Scientist: The target is an HNH endonuclease: MTDALFEIPDSERVPAAPAEQLTRGQRRQRLVDARIAASTHPLGYLPLHPQAAHGRDGDGLRCGSCRWRVTIRHHDRTYPKCHYPDHLGRHPRDTACESSDVRAWWPACHDHEEDPT

The starting minibinder is: SEKALRDLYGAAERVGNRAFSEFALDRLDRGEDVDDEAKARHGVDLEDADELVWYLKQSPELREAFRRYLAQ

Structure prediction before any mutation:
């Protein structure tokens, strides 16, 4: 079989490249997984806590137990954000965008603190 | 802890599905997992459902508190 110039109809096309066919949510999940595999927090710019969990299962510290992970209400919905403060008391990790949402299962970053009792 | 309960209730609010919440409680109390087919069957967002399930897995005390929360 020699190489022939066939026009493949769109109905017969398989996805060209996995990344180009992924939904926005699937791309985010891949980014999260890649960052964890590289020992980086899923927000992308934070080192992990030395005792951070690795992946969805197993022991270790996670953002769900962090005092700084808070539930923000906006209109009729809630959003999980990290409100670790900067030196002026601002919350730069909460950009109000979905990309700044912090999932409870994510490995803890180096600023993790347990909720005080 | 009190914060863990508030975050659990927030996760439950995002899921917004009492039947799924009760199903997940019953499953986890039996030591069984909540798979993606069950989440899809209840029509819940997978990420929101995953977070609720994560909190319910943390301790029987959280599950018991959530059961009382649902009963009111």
């Amino acid at each position: 079989m020699t190489d022939a110039l066939f026009e493949i109809p769109d109905s017969e096309r398989v996805p060209a490249a996995p990344a180009e066919q992924l939904t926005r949510g699937q791309r985010r999940q891949r980014l999260v997984d890649a960052r964890i595999a590289a020992s980086t927090h899923p927000l992308g710019y934070l080192p992990l806590h030395p005792q951070a969990a690795h992946g969805r299962d197993g022991d270790g510290l996670r953002c769900g137990s962090c005092r700084w992970r808070v539930t923000i209400r906006h209109h009729d919905r809630t959003y999980p954000k990290c409100h670790y403060p900067d030196h002026l008391g601002r919350h730069p990790r909460d950009t109000a965008c979905e990309s700044s949402d912090v999932r409870a299962w994510w490995p803890a970053c180096h600023d993790h603190e347990e909720d005080p009792t | 802890s009190e914060k863990a309960l508030r975050d659990l209730y927030g996760a439950a609010e995002r899921v917004g599905n009492r039947a799924f919440s009760e199903f997940a409680l019953d499953r986890l109390d039996r030591g069984e997992d909540v798979d993606d087919e069950a989440k899809a069957r209840h029509g819940v967002d997978l990420e929101d459902a995953d977070e609720l399930v994560w909190y319910l897995k943390q301790s029987p005390e959280l599950r018991e508190a959530f059961r009382r929360y649902l009963a009111q």

Colleague: The structures are computed rather than measured, so every effect on binding is a prediction.

Scientist: What does D7N do in the binder's first helix?

Colleague: Predicted affinity falls, so the starting sequence remains the working design. Aspartate and asparagine both hydrogen-bond to target T71. Losing a negative charge near an arginine-rich surface may cost something in this setting, but the contacts don't show why.

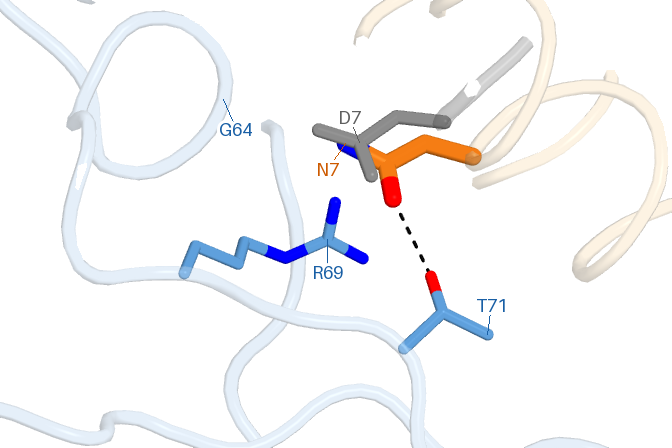
D7N is shown with the old side chain gray, the new one orange, and target G64, R69 and T71 blue. Throughout, dashed lines are the polar contacts of just the one model drawn; the text counts only contacts that most of the models share.

Scientist: And D7N together with E51D and Y55L in helix 4?

Colleague: Predicted affinity falls sharply, and the mutant has no reliable placement on the target. Before, binder E51 forms a salt bridge with target R69 and a hydrogen bond to the A104 backbone, while binder Y55 bonds to R69 and rests against A104. No single mutation can be blamed.

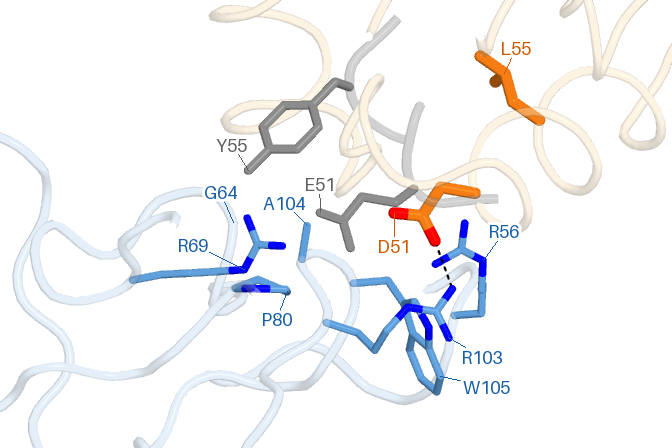
E51D and Y55L are shown near target R69, R103, A104 and W105.

Scientist: What about D36E in helix 3?

Colleague: Predicted affinity is about the same, and D36 stays. Neither acid makes lasting contact with the target.

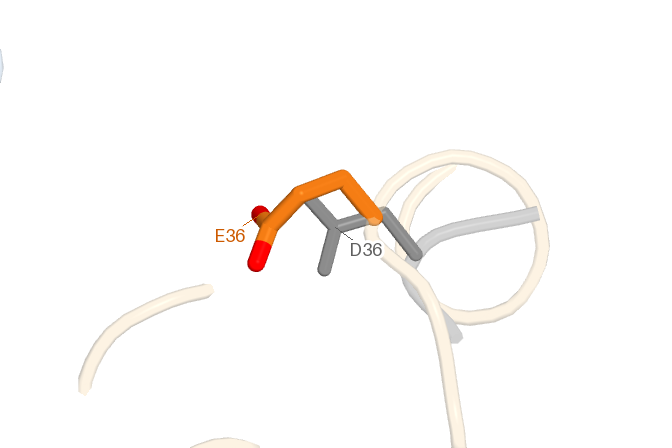
D36E is shown with no target residue close enough to draw.

Scientist: How does L46R in helix 4 fare?

Colleague: Predicted affinity rises, and this becomes the working design. The leucine has no stable contact, while the arginine sits near target R56, normally an unfavorable pairing. However, binder E47 gains a salt bridge with R56, so the benefit may come indirectly through that neighbor.

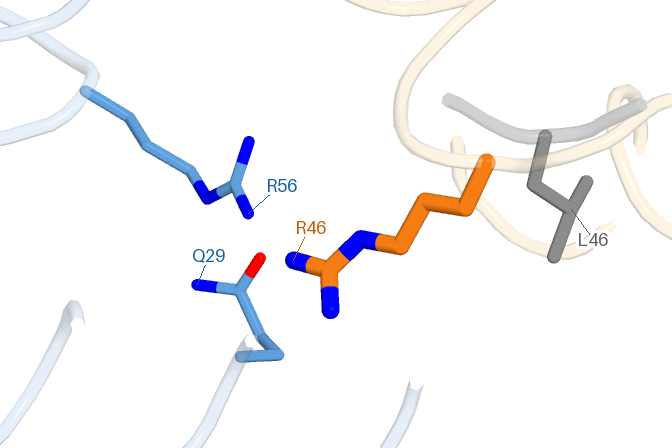
L46R appears beside target Q29 and R56.

Scientist: Suppose we add K3R and G10A in helix 1, with S21T in helix 2.

Colleague: There is a large fall in predicted affinity, so none is kept. Binder R3 gains a salt bridge with target D115, but A10 leans against target T78 where glycine makes a backbone hydrogen bond, and binder R14 loses contact with target P80. Position 21 stays off the interface. The added methyl at position 10 might disturb a close fit, though it isn't tested alone.

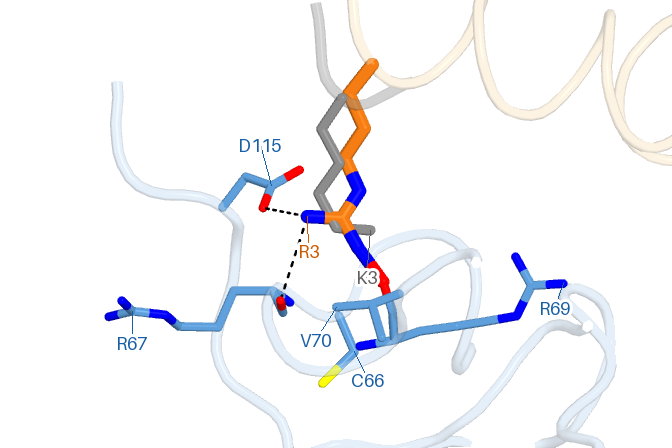
K3R is shown with target C66, R67, R69, V70 and D115.

Scientist: What happens with W54T in helix 4?

Colleague: Predicted affinity falls steeply. The tryptophan lies against target R62, G64, A104 and W105, and with threonine no convincing bound arrangement emerges. The broad ring probably anchors the helix across a patch that a small side chain cannot cover. W54 stays.

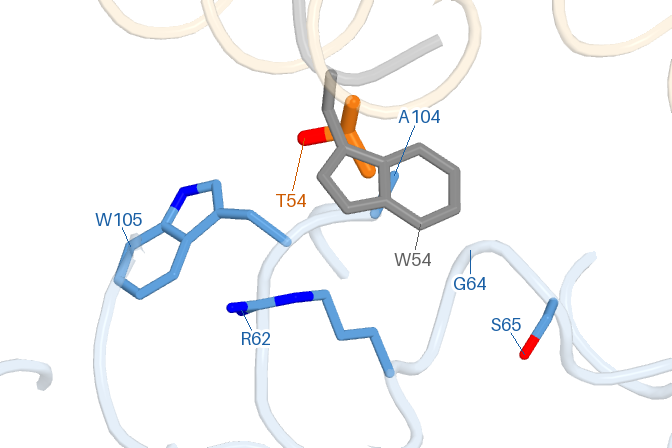
W54T appears among target R62, G64, S65, A104 and W105.

Scientist: And D36E, now with R46 present?

Colleague: Predicted affinity again holds about level, so it isn't adopted. Position 36 remains away from the target. Binder R14 stops nestling against target T78, with no evident cost.

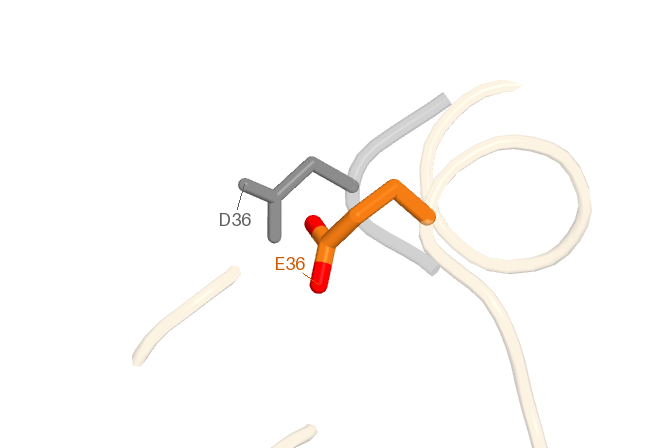
D36E is drawn with no target residue nearby.

Scientist: What about K3R, L5Y and D7N together in helix 1?

Colleague: Predicted affinity rises, and all three join L46R in the working design. Binder R3 keeps lysine's hydrogen bonds to the target backbone at C66 and R69, reaches the G64 backbone too, and adds a salt bridge with D115. Binder N7 keeps the bond to target T71 and adds bonds to the R69 and T71 backbone, while Y5 makes no lasting contact. Unlike aspartate, an amide both donates and accepts hydrogen bonds, which suits exposed backbone. Since D7N alone loses ground in the starting design, its value probably depends on its companions, perhaps R3.

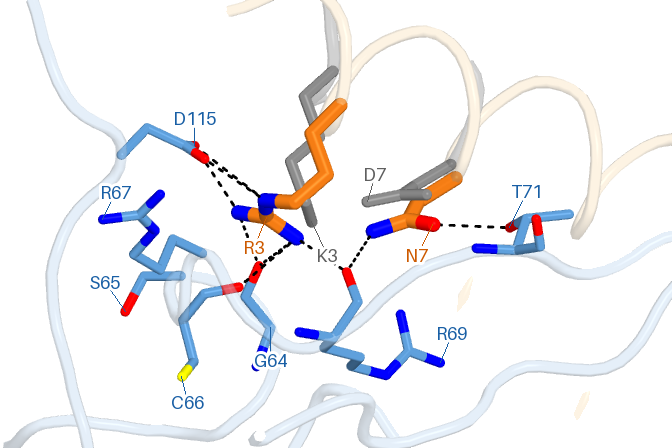
K3R and D7N are shown with target G64, C66, R69, T71 and D115.

Scientist: From there, what do N7D, E47Q and Y55L do?

Colleague: Predicted affinity falls, and the mutant is set aside. The binder shifts, with D7 trading asparagine's hydrogen bonds for a salt bridge to target R69. In helix 4, Q47 gives up the salt bridge with target R56 and meets G25, R28 and Q29, while binder L55 loses tyrosine's contacts. Their separate effects are unclear.

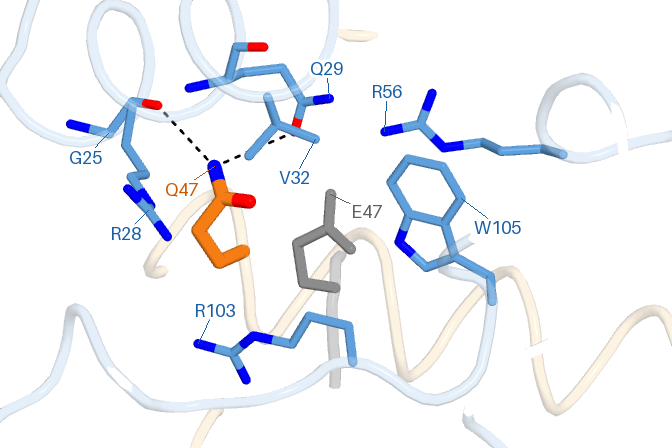
E47Q appears with target G25, R28, Q29, R56, R103 and W105.

Scientist: How about E13I and R14M in helix 1, plus Y55Q?

Colleague: Predicted affinity falls a long way, and the mutant cannot be placed with confidence. In the working design, E13 pairs with target R73, R14 contacts target T78 and P80, and Y55 bonds to target G64 and R69. Hydrophobic replacements at 13 and 14 cannot supply those positions' polar bonds, which may contribute.

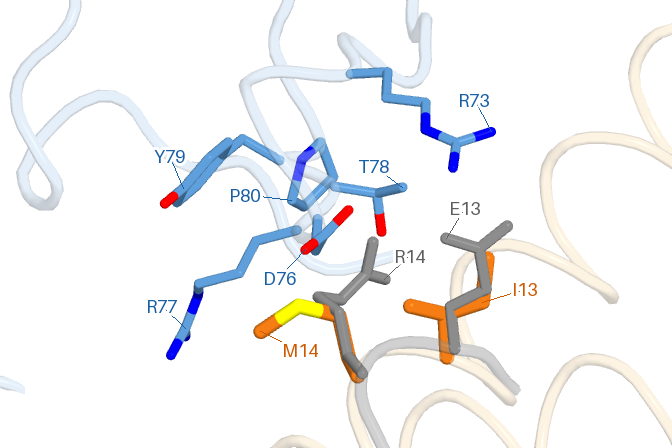
R14M and E13I are shown near target R73, T78 and P80.

Scientist: What does N7D do by itself?

Colleague: Predicted affinity falls sharply, so N7 stays. Aspartate still bonds to target T71 but loses the backbone bonds to R69 and T71, and binder R3 and Y55 lose theirs to target G64. This isolates position 7: the preference seen in the starting design has reversed, plausibly because the amide now supports a network along the target backbone.

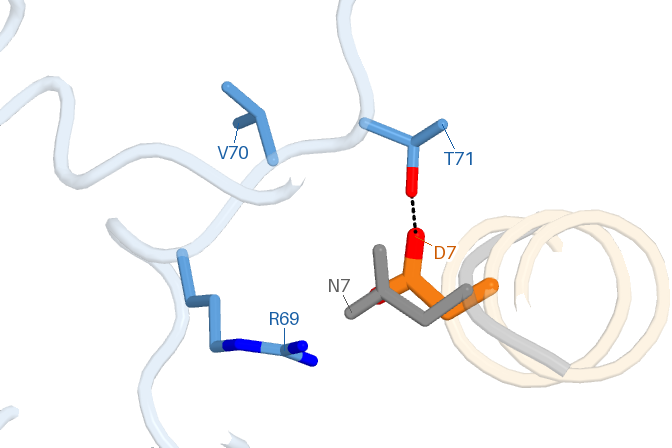
N7D appears beside target R69, V70 and T71.

Scientist: And R3K, N7D and Y55L combined?

Colleague: Predicted affinity falls, leaving the working design as it is. In a shifted pose, binder K3 lacks the salt bridge to target D115 and the bonds to G64 and C66. Binder D7 pairs with target R69, and L55 only grazes target A104. Lost backbone bonding may matter, but the fall is smaller than for N7D alone, so the other mutations appear to soften it.

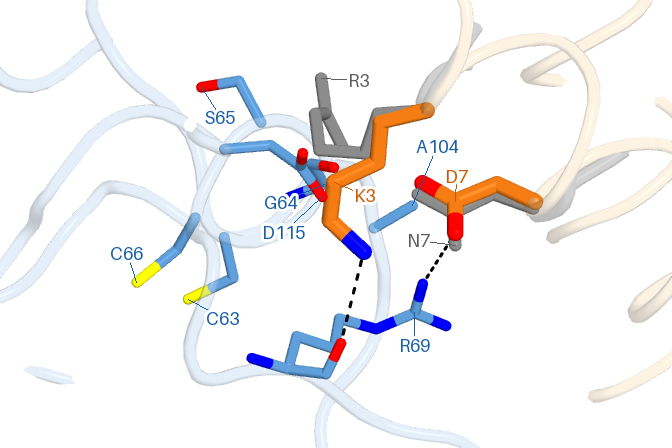
R3K and N7D are shown near target G64, C66, R69 and D115, with the old binder laid onto the new pose.

Scientist: What comes of D50E in helix 4?

Colleague: Predicted affinity is essentially unchanged, and D50 stays. Either acid forms a salt bridge with target R56, and glutamate's extra contact with target W105 brings no clear gain.

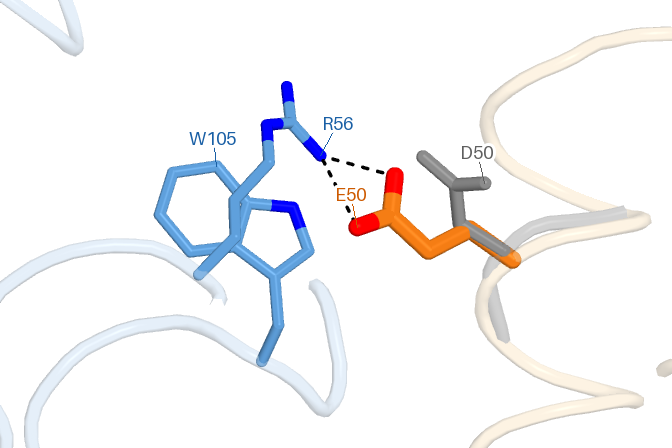
D50E appears with target R56 and W105.

Scientist: In the same helix, what about E47D, D48W and W54D?

Colleague: Predicted affinity falls heavily, and none is kept. Binder D47 still pairs with target R56 and also with R103, while W48 exchanges a salt bridge with R103 for contact with target P80 and R103. Binder D54 loses all of tryptophan's contacts. Given W54T, that is the likeliest cause, though it isn't isolated here.

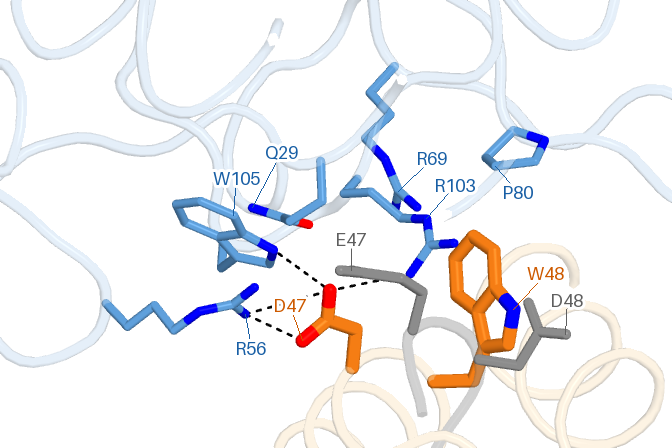
E47D and D48W are shown with target R56, P80, R103 and W105.

Scientist: And S1R, in the loop at the binder's N-terminus?

Colleague: Predicted affinity falls, so serine remains. Both residues touch target D115, but only serine hydrogen-bonds to it. Arginine forms no salt bridge, suggesting that geometry matters more here than opposite charge.

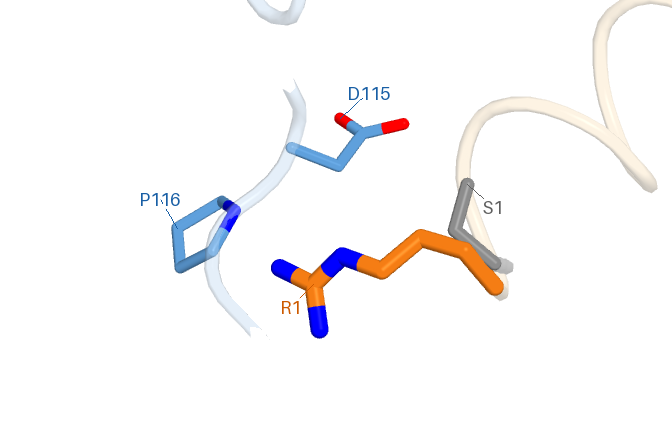
S1R appears beside target D115 and P116.

Scientist: What does E47S do?

Colleague: Predicted affinity falls, and E47 is retained. Serine still touches target R103 but loses the salt bridge to R56 and the hydrogen bond to W105. It probably lacks the charge and reach for this basic patch.

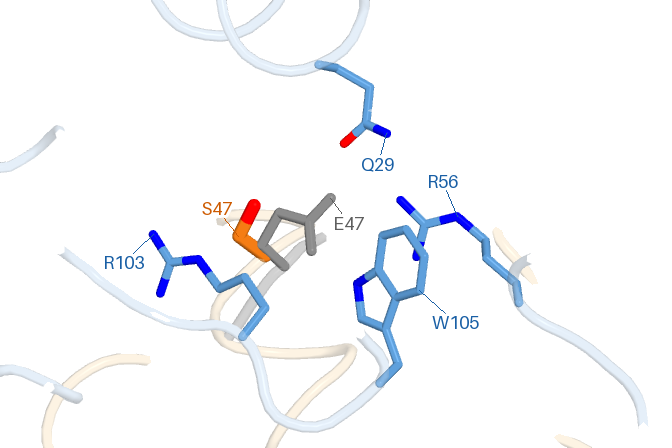
E47S is shown with target Q29, R56, R103 and W105.

Scientist: How about Y9F in helix 1?

Colleague: Predicted affinity hardly moves, so Y9 stays. Neither ring engages the target consistently, so the hydroxyl seems unimportant to the interface.

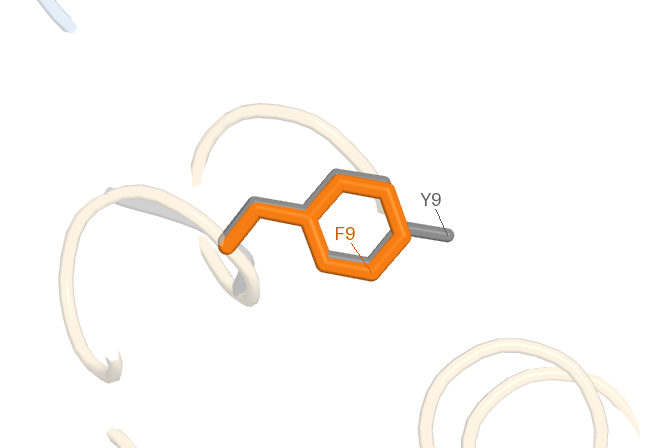
Y9F is shown with no target residue within drawing range.

Scientist: What about N7H, E13N and E47L?

Colleague: Predicted affinity falls greatly, and no dependable pose is found. The mutant replaces the amide that bonds to target R69 and T71, along with the acids that pair with target R73 and R56. Any of these losses could contribute, and none of the mutations is carried forward.

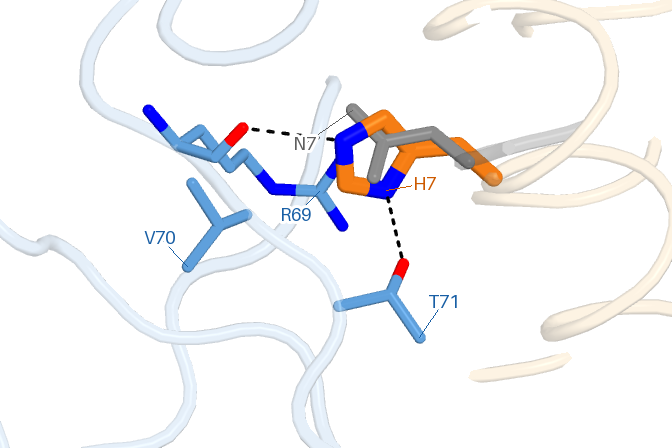
N7H appears with target R69, V70 and T71.

Scientist: And Y55L on its own?

Colleague: Predicted affinity rises, and L55 enters the working design. Tyrosine's hydrogen bonds to target G64 and R69 disappear, and leucine merely brushes A104. The binder shifts: N7 now bonds to G64 and R69, and R3 meets target S65, although R3 loses its G64 bond and S1 leaves target D115. Leucine's own contacts don't explain the gain, but removing the ring may let helix 1 settle better. The earlier mutants containing Y55L conceal this possibility.

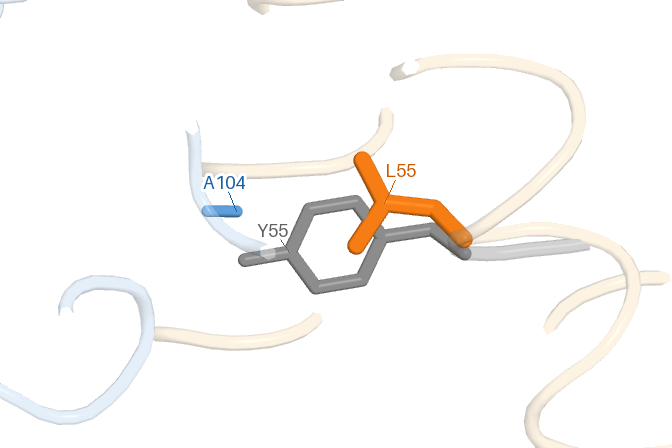
Y55L is shown beside target A104, with the old binder laid onto the new pose.

Scientist: Which design is best overall?

Colleague: The one carrying K3R, L5Y, D7N, L46R and Y55L. Its predicted affinity is far above the start's, and its interface is modeled with confidence: SERAYRNLYGAAERVGNRAFSEFALDRLDRGEDVDDEAKARHGVDREDADELVWLLKQSPELREAFRRYLAQ

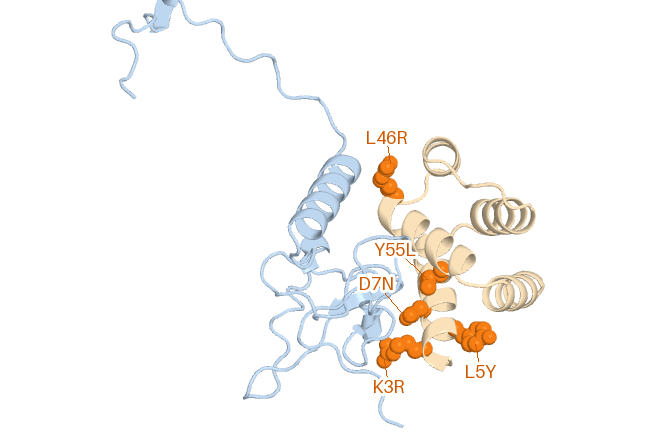
The whole final complex shows the target pale blue, the binder pale orange, and side chains that differ from the start as orange spheres.

Scientist: So what does this target want from a binder?

Colleague: In helix 1, the predictions favor arginine at 3, bonding to the target backbone around C66 to R69 and pairing with D115, together with asparagine at 7. Binder E13 meets target R73 and R14 lies against target T78 and P80, though neither is tested alone.

In helix 4, they favor a large aromatic at 54, against target R62, A104 and W105. Acids at binder 47, 48, 50 and 51 face target R28, R56, R69 and R103, with either acid acceptable at 50. Arginine at 46 and leucine at 55 seem to help indirectly, while conservative changes at 9 and 36 make little difference.

They argue against a small residue at 54, removing the acid at 47, arginine at 1, and returning to aspartate at 7 once R3 and Y5 are in place.